# Design review: a minibinder against a Balneolaceae DUF1499 protein

The target is a DUF1499 domain-containing protein from Balneolaceae, and the sequence shown may be one domain of it. Its binding site comprises two loops rich in aliphatic and aromatic residues, together with a helix lined with arginine and lysine.

Target sequence: MAQNIPNNPLPPCPVTPNCVRTSRNFDVGMDKLFGALSQIFEKEAHSYEVLDPKRIEIHAIYRIPVFGFKDDVDVILEEADGQTTIFIRSASRLGAYDLGVNKRRVNRIFRKLGSRI

Starting binder, a helical design of 93 residues: SEEEKQDAINLKEELALEKLVKEGKATLANKIQLFQEYVLKIFKTHREESKNIIKEYEEGGISEQEKEDEMKELHKDFIKALIKAFDQLFINN

Folding the sequences together gives this model.
Amino acid sequence: MAQNIPNNPLPPCPVTPNCVRTSRNFDVGMDKLFGALSQIFEKEAHSYEVLDPKRIEIHAIYRIPVFGFKDDVDVILEEADGQTTIFIRSASRLGAYDLGVNKRRVNRIFRKLGSRI
Amino acid sequence: SEEEKQDAINLKEELALEKLVKEGKATLANKIQLFQEYVLKIFKTHREESKNIIKEYEEGGISEQEKEDEMKELHKDFIKALIKAFDQLFINN
């Protein structure tokens, strides 16, 4: 059954294919999902920063191997009723030709979150 | 690294050519040069993403079926990018 998609608080993507903005709900509390996400970013991101002391807003930088391009991954976590929704936006800073890197990254993050919680 | 320094120089030159195109001042030679640079980037990106997909499979991060599906989609995106780069510079600008 498809989830209702709540209003995503992250900025909309431009029309170019180098940006993905989506969300997914996980049946765990925020601390557990944040811990799993942090493990993923520690291993795979170039860097990441928690922007809010409550750990609900995260910015990660992924480095594309070609031409030194950087992708921004922005996350907001919202907990309700013992479940946590991750809102995620993955976007390339330059270039219109990401060959699906951003979409593939988000799909893998969701899959790895599911296996770690 | 020296490759990163050269990549920065190439990016600066590419941005200058893109400005000429946007301003309607690009010669055909400018557009051909810019197209060649886009093609090189698209090929390099395809090569690096192919390596990343294979590495993820070898490390157990994706199944064999997922690897095959991702490689197929990568190839489709590669072809689309080549066509789009040509159209952008020679048809639709």

All structures and binding effects described here are computed, and none has been measured.

At the start, binder helix 2 runs from target Val66 and Phe67 in the first loop, past Tyr97 and Leu99 in the second, to Arg104, Arg108, Arg111 and Lys112 on the basic helix. Binder helices 1 and 3 add flanking contacts. Every edit is to the binder, and each mutant is built on and compared with the incumbent, the best design so far.

## The Phe67 loop and the basic helix

When E37L is modeled, the complex with the target is stabilized. Glu37, on binder helix 2, has no steady target contact, and the leucine only grazes target Phe67. However, binder Asn10 and Leu40 now meet that ring too, and binder Lys41 reaches target Val66. Removing a charge beside this hydrophobic loop probably lets it settle against the binder. E37L is carried forward.

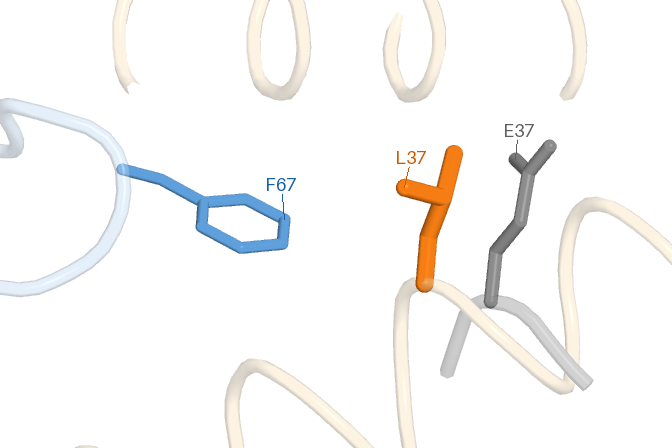
E37L beside target Phe67, with the old side chain in gray, the new one in orange and the target in blue. Only one of the repeated predictions is pictured each time, with dashes for its possible hydrogen bonds; only those that persist from model to model count as bonds in the text.

With G61Y in place, predicted binding stays about level. Gly61, in the binder loop between helices 2 and 3, brushes target Arg111, whereas the tyrosine lies against target Lys112 and Ser115. Salt bridges form elsewhere along the basic helix, while binder Glu70 slips off target Arg104. The added contacts bring no clear benefit, and the incumbent stays.

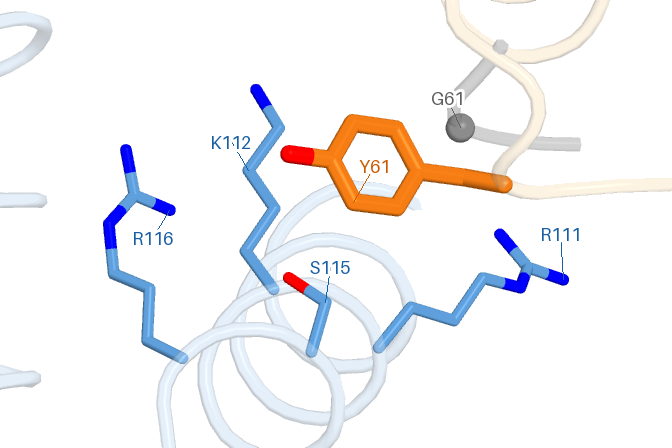
G61Y with target Arg111, Lys112, Ser115 and Arg116.

Following E48Y, predicted binding to the target is enhanced. In the incumbent, Glu48 on binder helix 2 rests on target Pro65; the tyrosine covers Ile64 as well. An aromatic ring plausibly suits these nonpolar side chains better than a carboxylate, which is costly to shield from water. Binder Glu56 also gains a salt bridge to target Arg111. E48Y is kept.

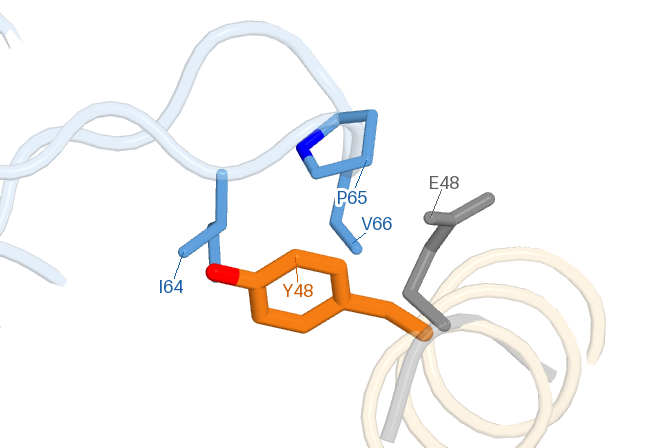
E48Y with target Ile64, Pro65 and Val66.

## Around Tyr97

When Q88R is modeled, the complex is essentially unaffected. Gln88, on binder helix 3, hydrogen-bonds to target Tyr97, while the arginine only skims that residue and neighboring Ala96. A new salt bridge between binder Glu49 and target Arg108 may offset the loss, or the hydrogen bond may be worth little. The edit is not kept.

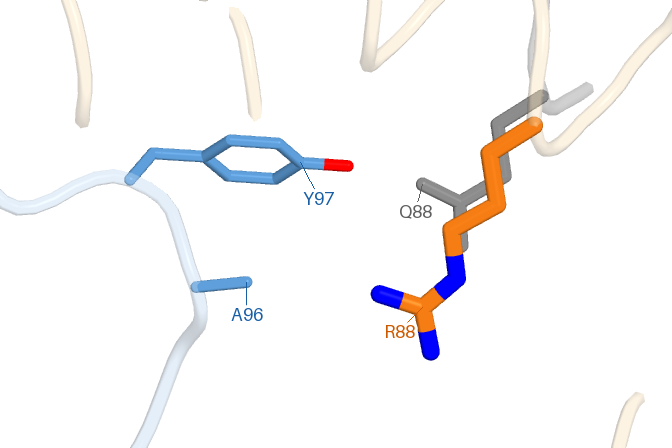
Q88R with target Ala96 and Tyr97.

With K41M in place, predicted binding rises. Lys41, on binder helix 2, already lies against target Val66, Phe67 and Phe69. Methionine holds these contacts and extends to target Ala96 and Tyr97, spanning both loops. It is long and flexible like lysine, and the likely advantage is that it fills this hydrophobic space without burying a charge. This mutant becomes the incumbent.

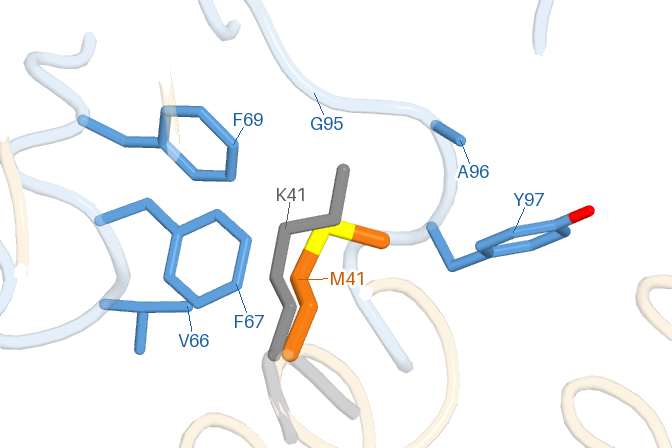
K41M with target Val66, Phe67, Phe69, Ala96 and Tyr97.

## The two ends of the site

Following G61Y, now on an incumbent carrying Tyr48 and Met41, predicted binding is enhanced. The tyrosine again replaces glycine's faint contact with target Arg111 by lying along Lys112 and Ser115, and this time it also hydrogen-bonds to target Arg116. That bond may explain the different result, although nearby salt bridges also rearrange: binder Glu49 switches from target Arg104 to Arg108, and binder Glu70 takes up Arg104. G61Y is carried forward.

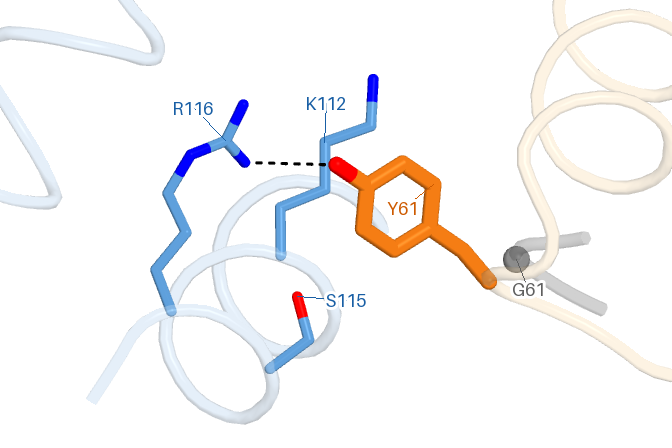
G61Y with target Lys112, Ser115 and Arg116.

When K44W is modeled, the complex is destabilized. Lys44, on binder helix 2, touches target Val66 and Phe67, but tryptophan keeps only Val66. Binder Asp7 and Glu14 also lose Phe67 as helix 1 gains contacts with target Arg63, and binder Met41 loses Val66. The slender, positive lysine appears to suit the arrangement around this loop better than its replacement does. Lys44 stays.

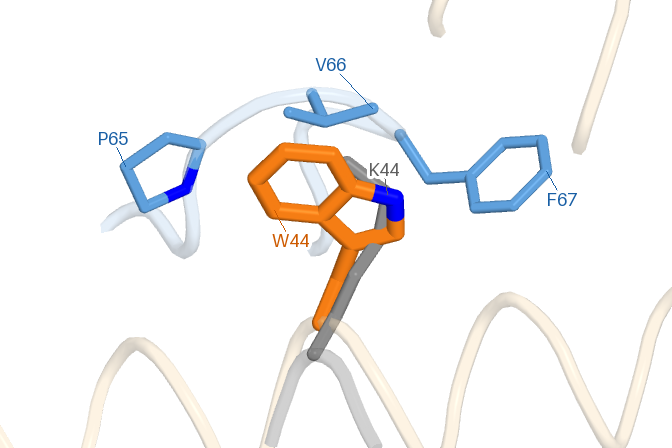
K44W with target Pro65, Val66 and Phe67.

## Acidic residues facing the basic helix

With E59N in place, predicted binding holds about level. Glu59, near the end of binder helix 2, makes only a glancing contact with target Lys112, and asparagine has no steady partner. The position seems too peripheral for its charge to matter much. The incumbent is unchanged.

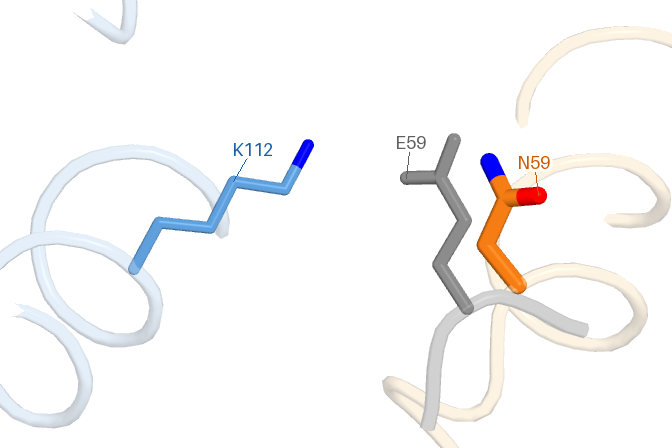
E59N with target Lys112.

Following E56I, predicted binding is essentially unaltered. Glu56, on binder helix 2, leans on target Arg108 and forms a salt bridge with Arg111; isoleucine keeps only the Arg108 contact. Binder Glu66 and Glu59 pick up bridges to target Arg111 and Lys112, respectively, so neighboring acids may be compensating. Glu56 is retained.

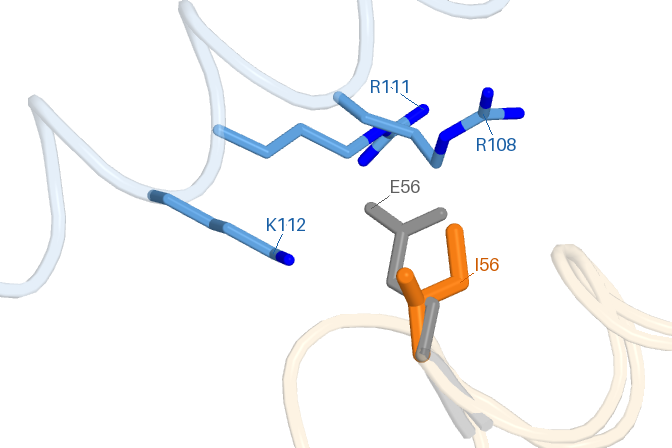
E56I with target Arg108, Arg111 and Lys112.

When K44E+E56D is modeled, the complex is destabilized. Binder Glu44 keeps target Val66 but loses Phe67, as tryptophan did. Binder Asp56 retains the bridge to target Arg111 and adds others to Arg108 and Lys112, so extra ion pairs do not ensure a better design. Losing Lys44 is a plausible cause, but this mutant cannot separate the edits. Neither is kept.

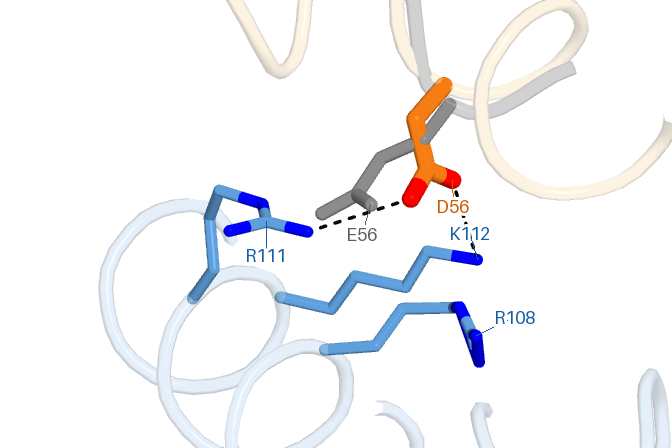
E56D with target Arg108, Arg111 and Lys112.

## The Tyr97–Leu99 loop and the binder's N-terminal edge

With D77L+Q88D in place, predicted binding rises. Both edits lie on binder helix 3. Leu77 keeps the aspartate's contact with target Leu99 and gives up its salt bridge to target Arg104, which pairs with binder Glu49 again. Asp88 hydrogen-bonds to target Tyr97 as glutamine did. Leucine against leucine is a natural hydrophobic match, but neither edit is tested alone, so the gain belongs to the pair. Both are carried forward.

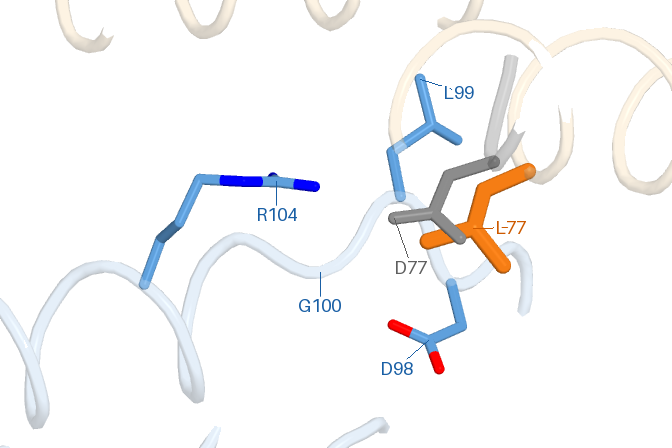
D77L with target Asp98, Leu99, Gly100 and Arg104.

Following E3D, predicted binding is much the same. Glu3, at the start of binder helix 1, just reaches target Pro65, and the shorter aspartate makes no lasting contact. Nothing else shifts, which suggests that this fringe contact contributes little. The incumbent stands.

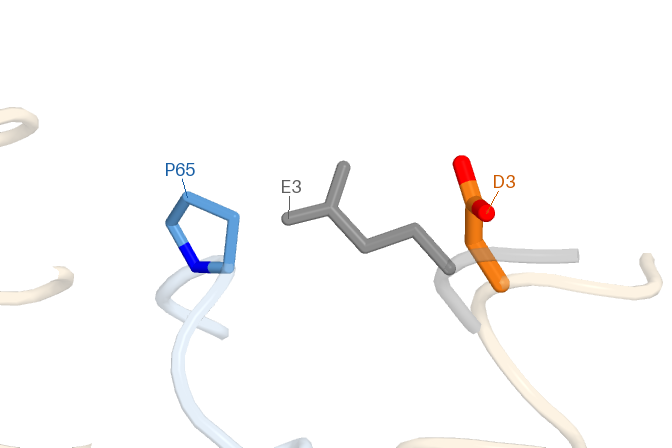
E3D with target Pro65.

When I42G is modeled, the complex is destabilized. Ile42, on binder helix 2, nestles against target Tyr97 and Leu99, which glycine scarcely reaches. Tyr97 also loses its contact with binder Lys84 and its hydrogen bond to binder Asp88. Removing the side chain probably leaves a cavity in the hydrophobic center, and glycine may weaken the helix too. Ile42 stays.

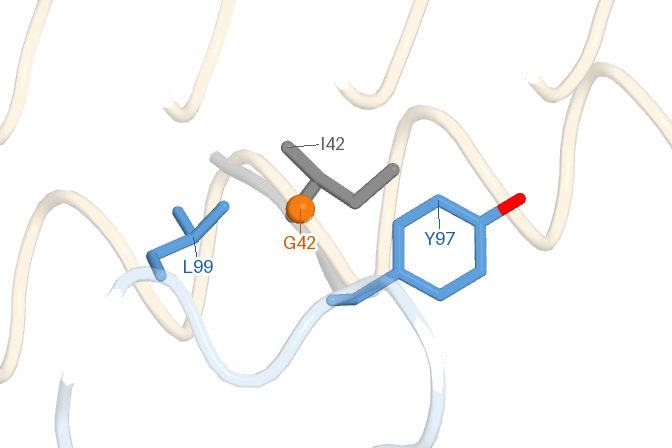
I42G with target Tyr97 and Leu99.

## The flanks: Arg104, Arg108 and Phe67

With E49I+E56D in place, predicted binding falls. Glu49, on binder helix 2, touches target Val101 and pairs with Arg104; isoleucine keeps Val101 and adds Leu99 but cannot form the salt bridge. Binder Asp56 bridges to target Arg104 and Arg108 in place of Arg111, and binder Lys55 comes close to the like-charged Arg108. Poorer charge matching may outweigh the added hydrophobic contact. Neither edit is kept.

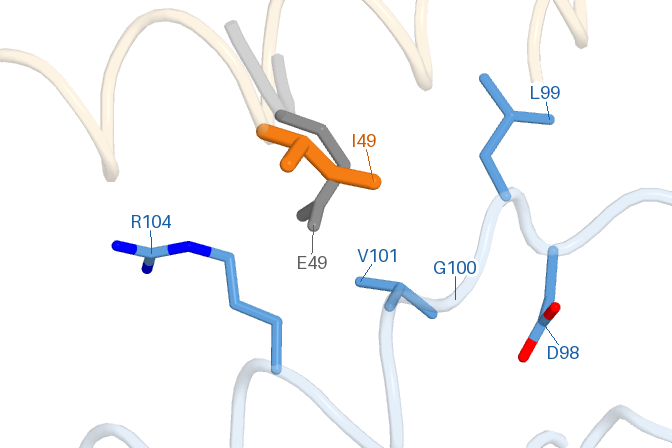
E49I with target Leu99, Val101 and Arg104.

Following E14M, predicted binding is little altered. Glu14, on binder helix 1, sits against target Phe67. Methionine keeps that contact and adds target Phe69, while binder Asp7 gains a hydrogen bond to the Phe67 backbone. The contacts do not explain why this brings no gain. The incumbent remains.

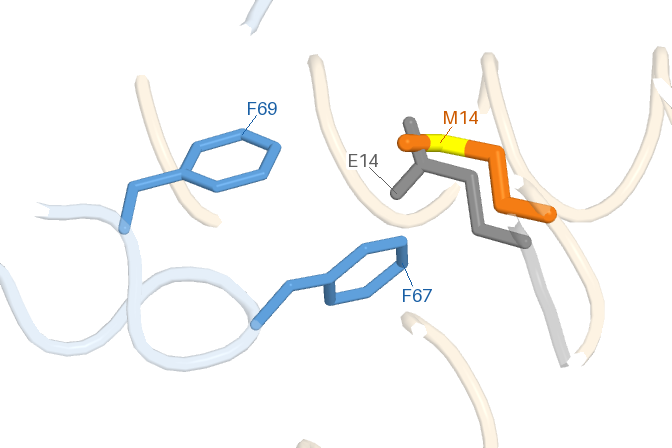
E14M with target Phe67 and Phe69.

When E56A is modeled, the complex is largely unaffected. Alanine still touches target Arg108 but loses the glutamate's bridge to Arg111. Binder Glu49 gains a bridge to Arg108, and a backbone hydrogen bond links binder Tyr61 with Arg111. As with isoleucine, other residues appear to cover for the missing acid. The edit is not carried forward.

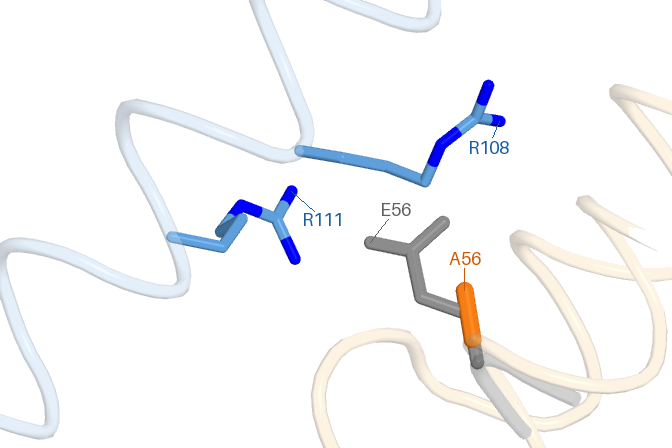
E56A with target Arg108 and Arg111.

With E56D alone in place, predicted binding stays about level. The shorter acid remains against target Arg108 and moves its salt bridge there from Arg111, apparently an even exchange. This points to E49I as the liability in E49I+E56D, which was built on the same incumbent. It also implicates K44E in the earlier pair, less firmly because that background differed. Glu56 stays.

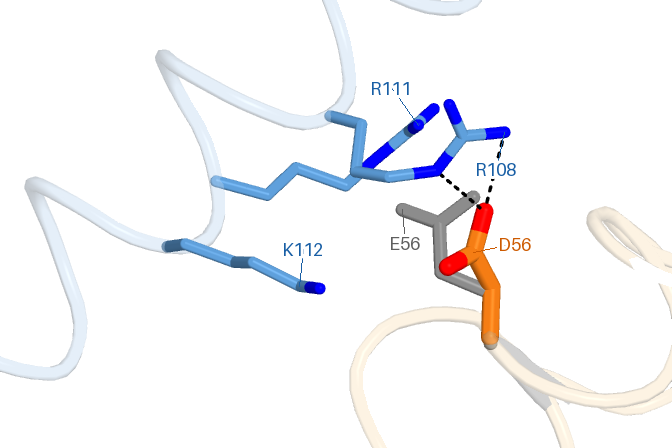
E56D with target Arg108, Arg111 and Lys112.

## The interface as a whole

The best design overall carries E37L+K41M+E48Y+G61Y+D77L+Q88D. It is predicted to bind far better than the start, and its interface is modeled with confidence.

Final sequence: SEEEKQDAINLKEELALEKLVKEGKATLANKIQLFQLYVLMIFKTHRYESKNIIKEYEEGYISEQEKEDEMKELHKLFIKALIKAFDDLFINN

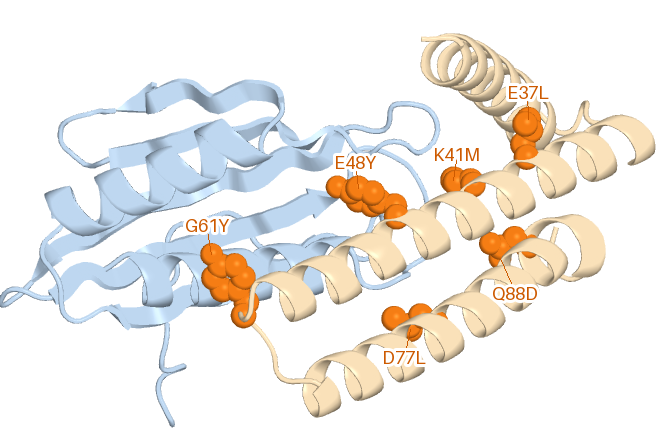
The whole final complex, with the target in pale blue, the binder in pale orange and the side chains that differ from the start as orange spheres.

The predictions favor a hydrophobic binder face across both target loops. At the first loop, this means leucine at binder position 37 beside target Phe67, an aromatic ring at 48 over target Ile64 and Pro65, and a flexible nonpolar chain at 41 that reaches across to target Tyr97. At the second, it means the bulk of binder Ile42 against target Tyr97 and Leu99. Leucine at 77 and a hydrogen-bonding aspartate at 88 are favored as a pair.

Along the basic helix, the predictions favor an acid at binder position 49 near target Arg104. Tyrosine at 61 against target Lys112 and Ser115 also helps, though only in the later background, and its hydrogen bond to Arg116 is absent from the final model. Binder position 56 accepts acidic or nonpolar side chains, and positions 3, 14 and 59 are indifferent to the edits tried.

The changes to avoid, on these predictions, are stripping the side chain from binder position 42, replacing binder Lys44 with tryptophan or probably glutamate, and, most likely, trading the acid at 49 for a hydrophobic residue.